The binder covered a patch of the phage head-tail adaptor made up of exposed strands, a glycine-rich loop and a neighbouring group of charged residues. This surface offered backbone groups for hydrogen bonding, along with proline and aromatic rings for nonpolar contact.

Target sequence: MKIGKMDKRITLLRPIPSEDGYGGFHTDYEEEGKIWAQVIQTNYAEQEAQGTLMNREQLRLKIRPRKDIRRGWQFKLSGEIYEIETVDNTYRDSTTLIVHRYEQGV

Starting sequence of the 92-residue minibinder: EFEIRIEDERLTRERAFEMARRLIERYGVRFRAKFKPAKGPGNPTLEITLESREDARAIGRELEAAPAGLSSLARRLARLLNVNPDKVYLIQ

The predicted pose of the binder on its target:
């Protein structure tokens, strides 16, 4: 039996421009691949948006080292989409991600 | 709330798409953009509107840099987007 700390499977989403065919573009996402991650820390805070209180879930994740992930990327974890706000590559043996989602439709 | 506008006679749809791609890669921002081809005497135009306050703040923080920051931001964006700086307009 393997007892590992990287037990979360996340699907990376890379931002790309997408056309509507009539001169419009918007940011869309392309699946970049699936990787294993460890959730090191979870924080919750209430935040007011559009007159409604929303929960902002922030996670700190550890993944195997890589240099291609940037701010603005997203990933799916357990059916939820998280936005990557910080990528820390200062350690050689891991990459740390600070990510968030809003509970009500972010 | 934050808009980047580019008006350039040499602007094409293909260049506009490449500009959008470079902007995403550099700043990781979410946006809506509209390319308007030349019509009559007017130049082609690319208008980029940032979708989130956090993304607008990321670019806006560079606008609030030292006294040369505003001019410096326009030049950085022009270099990133491969366009003459005087064709780039920042609208808040």
């Amino acid at each position: 039996m393997k007892i590992g700390k990287m037990d979360k499977r996340i699907t990376l989403l890379r931002p790309i421009p997408s056309e509507d065919g009539y001169g419009g573009f918007h940011t869309d996402y392309e699946e970049e691949g699936k990787i294993w991650a460890q959730v090191i820390q979870t924080n919750y805070a209430e935040q007011e948006a559009q007159g409604t209180l929303m929960n902002r879930e922030q996670l700190r994740l550890k993944i195997r080292p890589r240099k291609d992930i940037r701010r603005g990327w997203q990933f799916k974890l357990s059916g939820e989409i998280y936005e990557i706000e910080t990528v820390d590559n200062t350690y050689r043996d891991s990459t740390t991600l600070i990510v968030h989602r809003y509970e009500q439709g972010v | 709330e934050f808009e980047i506008r580019i008006e350039d006679e040499r602007l094409t749809r293909e260049r506009a798409f490449e500009m959008a791609r470079r902007l995403i890669e550099r700043y990781g921002v979410r946006f809506r953009a509209k390319f308007k081809p030349a019509k009559g005497p007017g130049n082609p135009t690319l208008e980029i509107t940032l979708e989130s306050r956090e993304d607008a703040r990321a670019i806006g923080r560079e606008l609030e840099a030292a006294p040369a920051g505003l001019s410096s931001l326009a030049r950085r964006l022009a270099r990133l987007l491969n366009v003459n700086p005087d064709k780039v307009y920042l609208i808040q």

All structures and effects on binding described here were computed, not measured. Each step mutated the parent sequence, meaning the best design up to that point, and only improvements were carried forward.

In the starting model, the binder's first helix lay against target Pro15, Ile16, Pro17 and Phe25, and its second strand paired with the target backbone at Gly23, Phe25 and Thr27. Salt bridges reached target Glu19, Arg71 and Glu83.

## Step 1: Position 27

Mutating binder Tyr27 to Arg weakened the modelled interaction. At the end of the first helix, the tyrosine had hydrogen-bonded through its backbone to target Arg71. A second positive charge there may have been unfavourable, but the variant could not be placed reliably enough to tell.

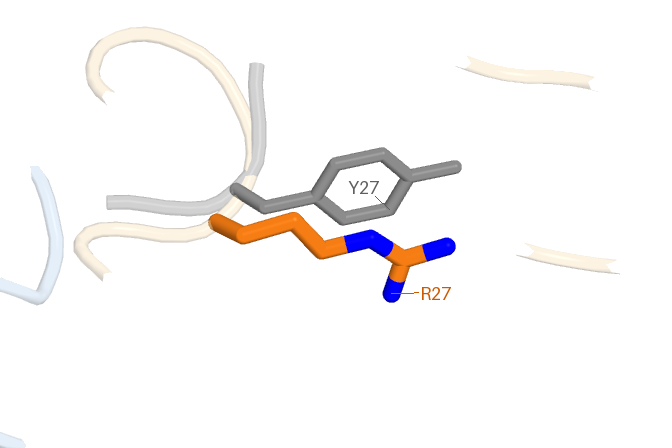
Tyr27 to Arg, with the old side chain gray and the new one orange; target residues, blue in the close-ups, were too distant to be drawn here. The close-ups each come from a single predicted structure, whose polar contacts are dashed; a bond that most other predictions lack is treated as absent in the text.

## Step 2: Positions 21, 31 and 51

Arg21 to Val, Phe31 to Trp and Glu51 to Tyr together were expected to give a weaker binder. Arg21 had rested on target Pro17 and Phe31 on target Phe25 and His26, while Glu51 had no consistent partner. The new binding arrangement was uncertain, and no single mutation could be blamed.

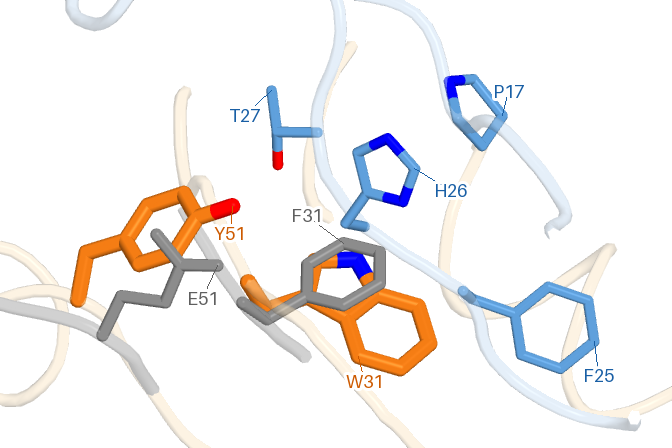
Phe31 to Trp and Glu51 to Tyr, with target Pro17, Phe25, His26 and Thr27.

## Step 3: Positions 24, 30 and 54

With Ile24 to Leu, Arg30 to Ala and Glu54 to Tyr, the modelled interaction became weaker. Ile24 had nestled against target Pro15, Ile16, Pro17 and Thr27, Arg30 had formed a salt bridge with target Glu83, and Glu54 had only grazed the surface. Altered branching or the missing charge could have mattered, but no dependable structure emerged.

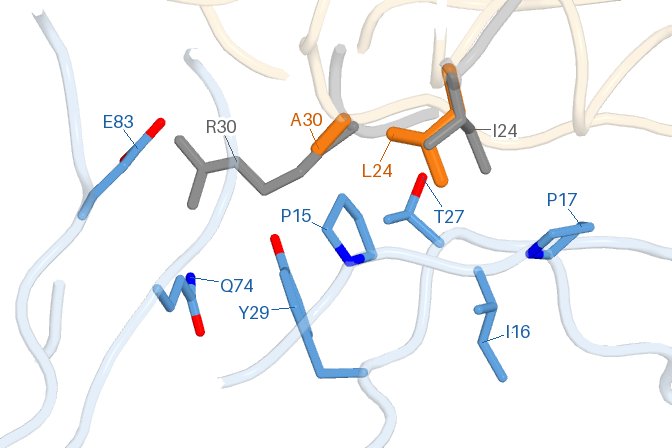
Ile24 to Leu and Arg30 to Ala, overlaid on the parent's pose, with target residues including Pro15, Pro17, Thr27 and Glu83.

## Step 4: Position 33

Ala33 to Gly was expected to make a stronger binder, and it entered the parent sequence. This second-strand residue kept its backbone hydrogen bond with target Phe25 but stopped packing against that residue. Removing the methyl group may have let the paired strands settle together more comfortably.

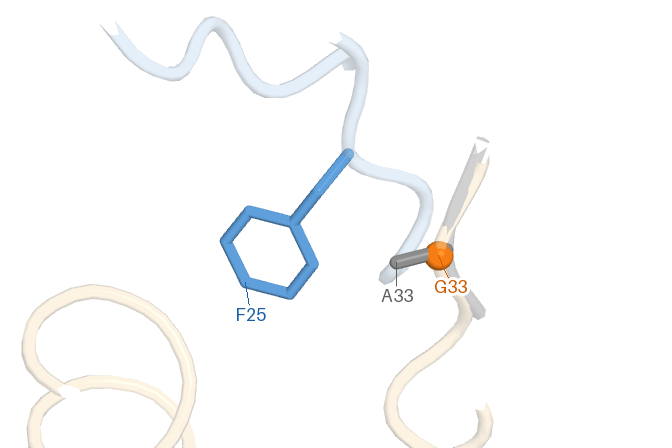
Ala33 to Gly beside target Phe25.

## Step 5: Positions 31 and 70

Phe31 to Met and Leu70 to Arg strengthened the modelled interaction, and both were kept. Met31 preserved the backbone hydrogen bonds to target Thr27, although in this model it lacked the ring's contacts with target Phe25 and His26. Loop position 70 had no lasting target contact before or after. A flexible methionine may have suited the strand pairing, but neither mutation was tested alone.

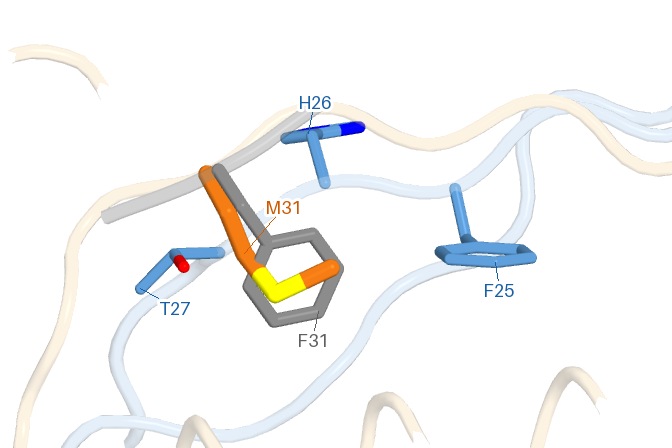
Phe31 to Met with target Phe25, His26 and Thr27.

## Step 6: Position 46

The modelled interaction weakened on changing Leu46 to Tyr. From the third strand, leucine had only brushed target Phe25, whereas tyrosine pressed against it, and binder Arg32 gained contact with target His26. These added contacts did not explain the decline.

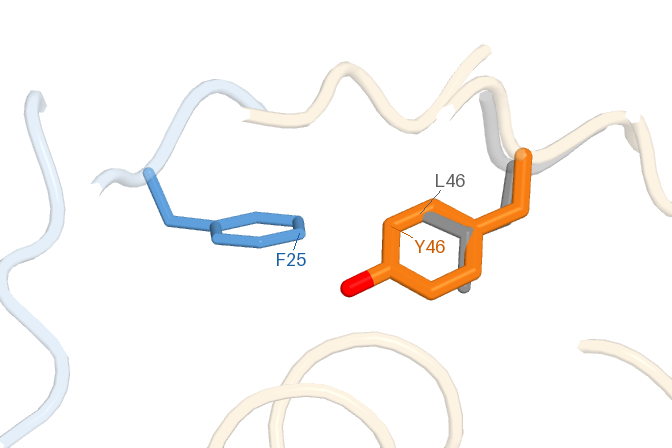
Leu46 to Tyr next to target Phe25.

## Step 7: Position 16

Ala16 to Gln, in the first helix, was expected to yield a weaker binder. Glutamine stayed against target Phe25 and added a hydrogen bond to the backbone of target Gly23. However, binder Ile24 and Val29 lost their contacts with target Thr27, and binder Lys34 its bond to target Tyr22. Accommodating the longer side chain apparently disturbed other parts of the interface.

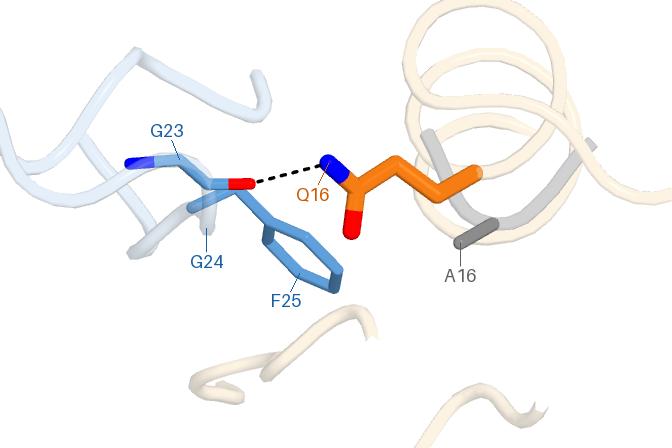
Ala16 to Gln with target Gly23, Gly24 and Phe25.

## Step 8: Position 24

Ile24 to Ser made the modelled interaction much weaker. Serine hydrogen-bonded to the backbone of target Pro15 but gave up isoleucine's broad nonpolar contact. Backbone bonds from binder Tyr27 and Gly28 to target Arg71, and from Val29 to target Thr27, also vanished. This suggested that isoleucine helped seat the helix end and the following loop.

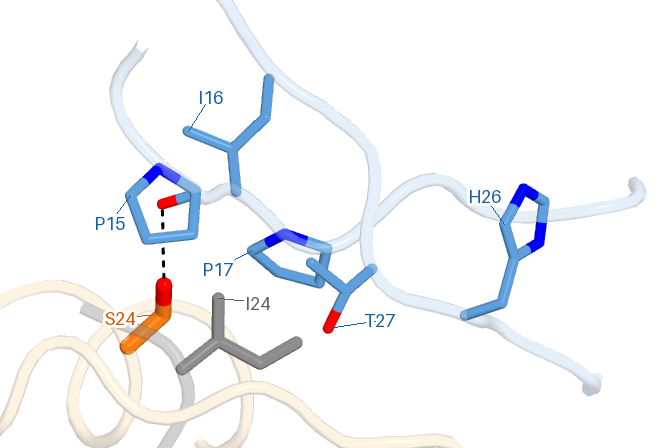
Ile24 to Ser among target Pro15, Ile16, Pro17, His26 and Thr27.

## Step 9: Positions 24, 27 and 29

The combination of Ile24 to Ser, Tyr27 to Phe and Val29 to Lys was expected to be a much weaker binder. Tyr27 and Val29 had bonded through their backbones to target Arg71 and Thr27, respectively, but the variant's placement was too uncertain to follow those bonds. Given step 8, the serine alone could have accounted for a large loss.

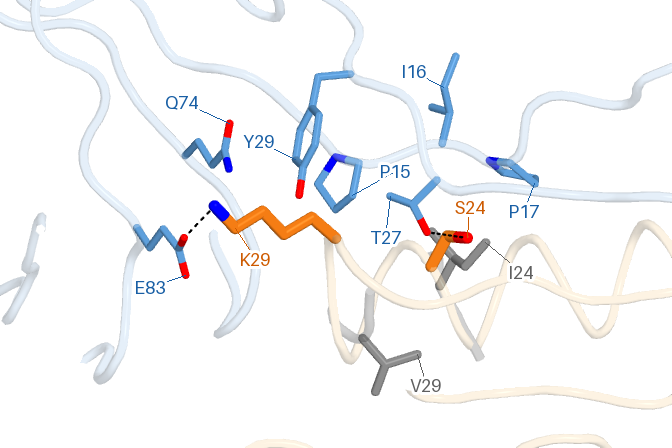
Ile24 to Ser and Val29 to Lys, with target residues including Pro15, Pro17, Thr27 and Tyr29.

## Step 10: Position 20

After Ala20 to Pro, the modelled interaction was weaker. Both residues lay against target Phe25, but binder Phe17 lost contact with target Pro17, while binder Arg32 reached target His26. Proline lacks the amide hydrogen needed for helical hydrogen bonding, so it may have distorted the first helix.

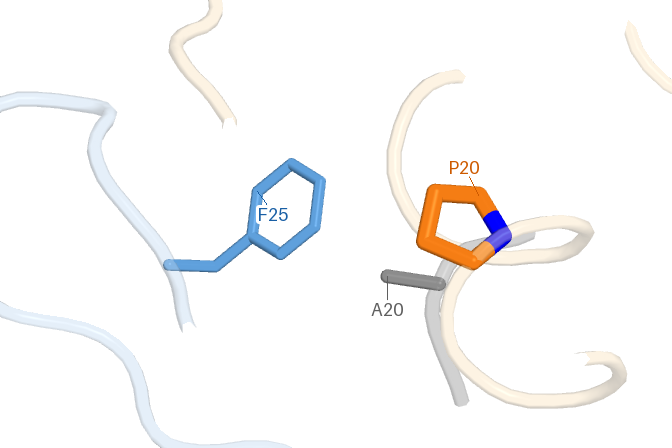
Ala20 to Pro beside target Phe25.

## Step 11: Positions 1, 42 and 63

Glu1 to Ser, Gly42 to Leu and Leu63 to Pro were expected to produce a stronger binder, and all three joined the parent sequence. They lay in binder loops, with no persistent target contact before or after. An indirect effect on the fold was possible, but the contacts offered no explanation.

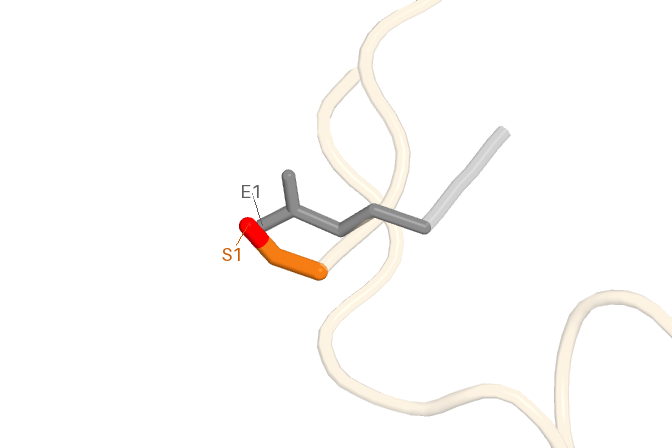
Glu1 to Ser, with no target residue near enough to be drawn.

## Step 12: Position 17

Phe17 to Tyr weakened the modelled interaction. The ring remained against target Pro17 and Glu19 and gained a hydrogen bond to the Pro17 backbone. Yet it left target Phe25, as did binder Met31, which by then touched that residue in the parent. Satisfying the hydroxyl may have drawn the ring out of a better nonpolar arrangement.

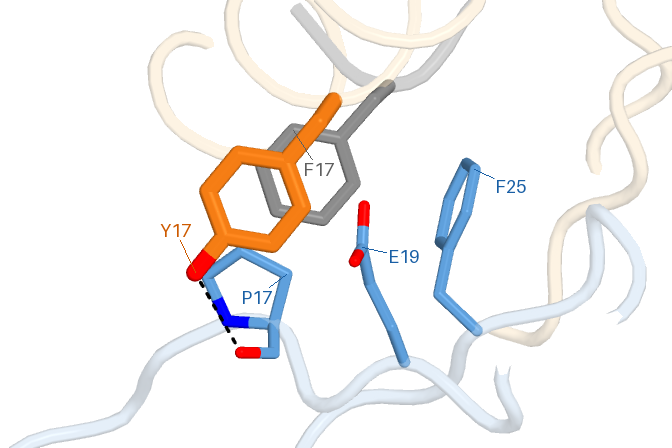
Phe17 to Tyr with target Pro17, Glu19 and Phe25.

## Step 13: Positions 29 and 34

A weaker binder was expected from Val29 to Asp with Lys34 to Met. Asp29 kept the backbone bond to target Thr27, while Met34 exchanged a hydrogen bond to target Tyr22 for contact with target Gly23 and Gly24. Target Arg71 lost its links to binder Tyr27, Gly28 and Asp55, instead bonding to binder Ala56 and lying near the similarly charged binder Arg61. That rearrangement was a plausible cost, though it could not be assigned to either mutation.

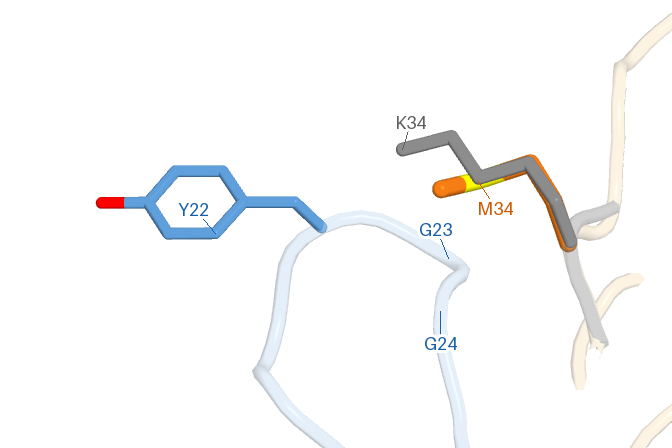
Lys34 to Met with target Tyr22, Gly23 and Gly24.

## Step 14: Position 24

Ile24 to Ser, applied to the updated parent sequence, again left the modelled interaction far weaker. Serine merely skimmed target Pro15, Ile16 and Pro17, and binder Val29 lost its bond to target Thr27. New contacts made by binder Phe17 and Arg30 evidently did not replace the missing nonpolar bulk.

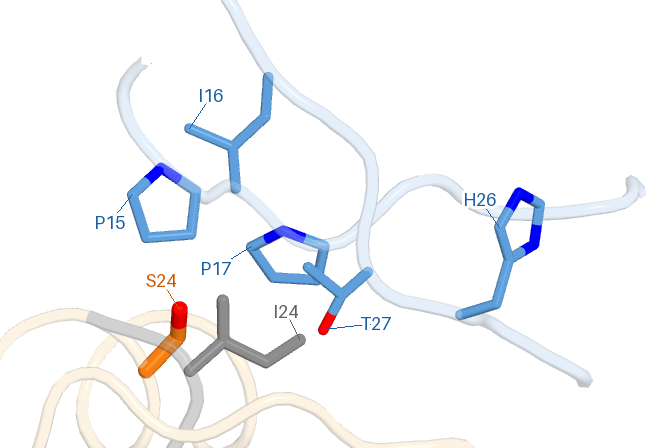
Ile24 to Ser with target Pro15, Ile16, Pro17, His26 and Thr27.

## Step 15: Position 24

The Ile24 to Tyr variant was expected to be a far weaker binder. No trustworthy arrangement of the complex was found. The large ring may have been unable to fit where isoleucine had sat between the target's prolines and Thr27.

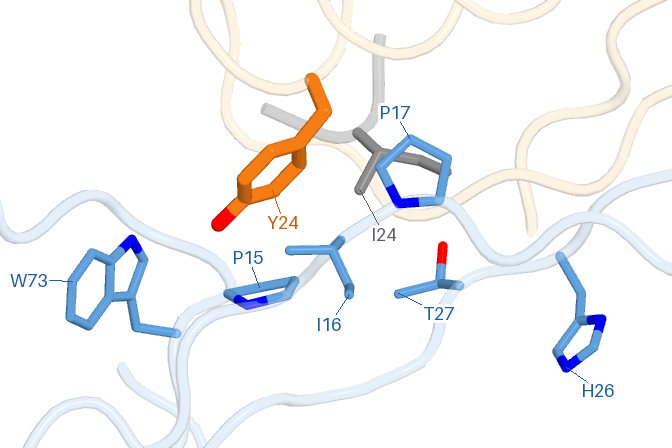
Ile24 to Tyr with target residues including Pro15, Pro17, Thr27 and Trp73.

## Step 16: Position 55

With Asp55 to Glu the modelled interaction grew stronger, and the mutation was retained. In the second helix, aspartate had formed a salt bridge with target Arg71 while lying close to the negative target Glu83. Glutamate, one methylene longer, kept the bridge without that close approach, which probably eased repulsion. Binder Glu25 and Phe35 also gained contact with target Pro17 and Gly23, respectively, although binder Phe17 left target Phe25.

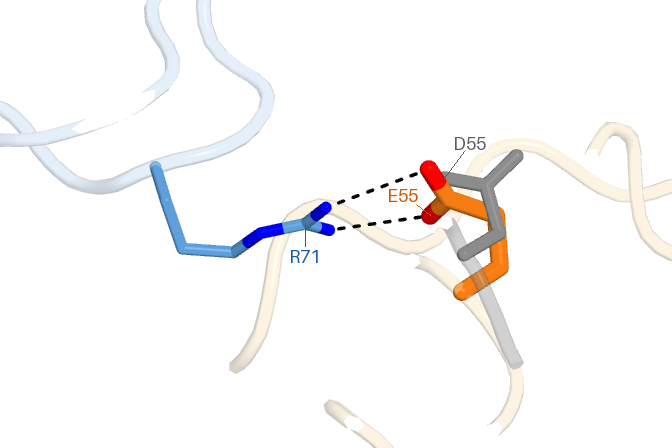
Asp55 to Glu beside target Arg71.

## Step 17: Position 16

Ala16 to Gln, repeated in this parent sequence, was expected to give a much weaker binder. Alanine had been only lightly in touch with target Phe25, and glutamine again bonded to the backbone of target Gly23. Binder Val29 once more lost its bond to target Thr27, while binder Ile24 and Glu25 parted from target Ile16 and Pro17, respectively. As in step 7, the new bond seemed to come at the expense of fit further along the helix.

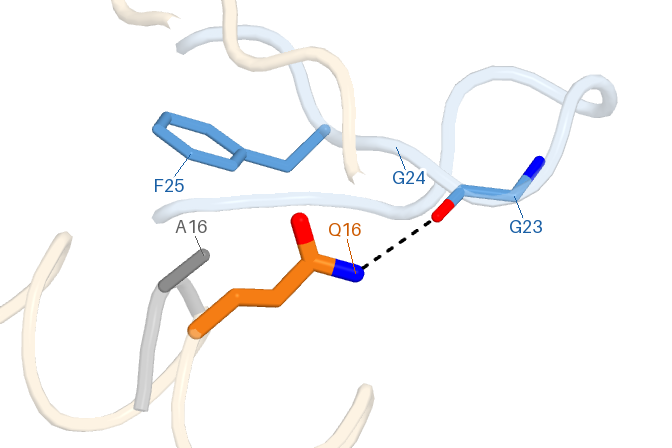
Ala16 to Gln near target Gly23, Gly24 and Phe25.

## Step 18: Position 30

Changing Arg30 to Ser weakened the modelled interaction. This loop arginine had lain against target Glu83 and formed a salt bridge with it, despite being near the positive target Arg71. Serine scarcely reached target Thr27 and Tyr29, and binder Glu55 now sat close to target Glu83. The arginine's attraction had presumably outweighed its repulsion.

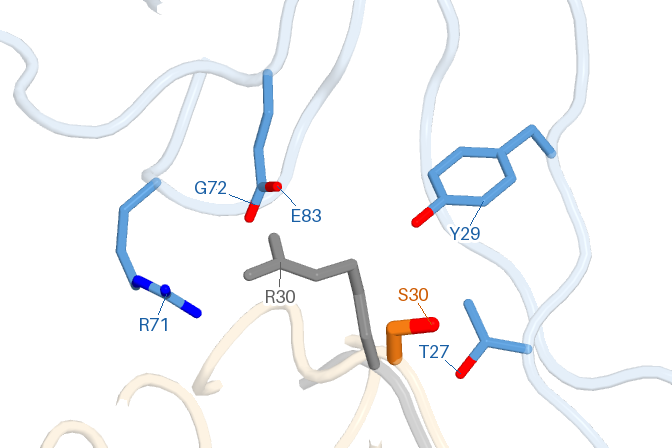
Arg30 to Ser with target Thr27, Tyr29, Arg71, Gly72 and Glu83.

## Step 19: Position 24

Ile24 to His made the modelled interaction far weaker. Histidine touched target Pro15, Pro17 and Thr27 and hydrogen-bonded to the threonine, but it missed target Ile16. Binder Gly28 and Val29 lost their backbone bonds to the target, suggesting that a flat, polar ring could not support the loop as isoleucine had.

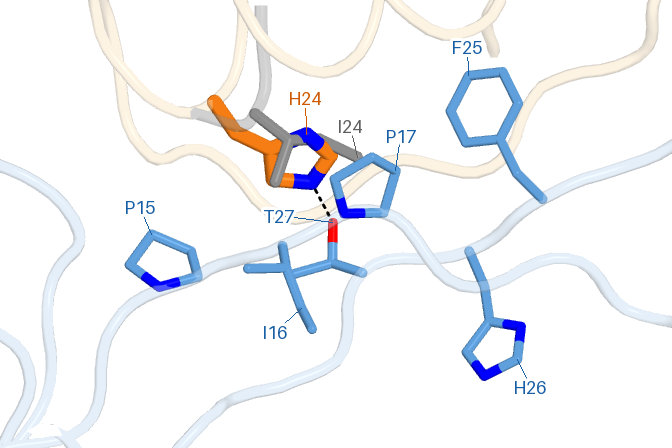
Ile24 to His with target Pro15, Ile16, Pro17, Phe25, His26 and Thr27.

## The resulting design

The best design came from step 16 and was expected to be a much stronger binder than the starting sequence. It carried Glu1 to Ser, Phe31 to Met, Ala33 to Gly, Gly42 to Leu, Asp55 to Glu, Leu63 to Pro and Leu70 to Arg.

Final sequence: SFEIRIEDERLTRERAFEMARRLIERYGVRMRGKFKPAKGPLNPTLEITLESREEARAIGREPEAAPAGRSSLARRLARLLNVNPDKVYLIQ

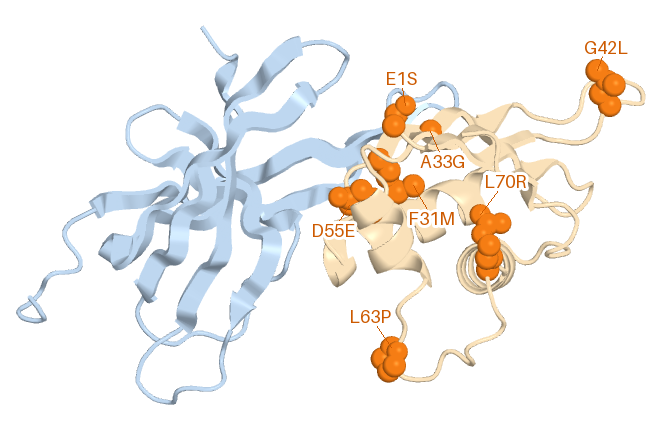
The whole final complex, with the target pale blue, the binder pale orange and the side chains that differ from the start as orange spheres.

## What the predictions favoured

On the binder's first helix, the predictions favoured a branched, nonpolar isoleucine at position 24, seated against target Pro15, Ile16, Pro17 and Thr27. Serine, tyrosine and histidine each brought a large predicted loss, while leucine was tested only alongside other mutations. Phenylalanine was preferred to tyrosine at 17, and a small alanine to glutamine at 16 or proline at 20.

Along the second strand, binder positions 31, 33 and 35 paired with the backbone of target Thr27, Phe25 and Gly23. Glycine was favoured at 33, and methionine at 31 was accepted as part of a pair of mutations. On the third strand, leucine at 46 suited target Phe25 better than tyrosine. At the charged edge, the models preferred long, complementary side chains, with binder Arg30 facing target Glu83 and binder Glu55 facing target Arg71.

The predictions argued against trading nonpolar fit for an extra hydrogen bond, and against changes that loosened the backbone bonds from binder residues 27 to 29 to target Arg71 and Thr27.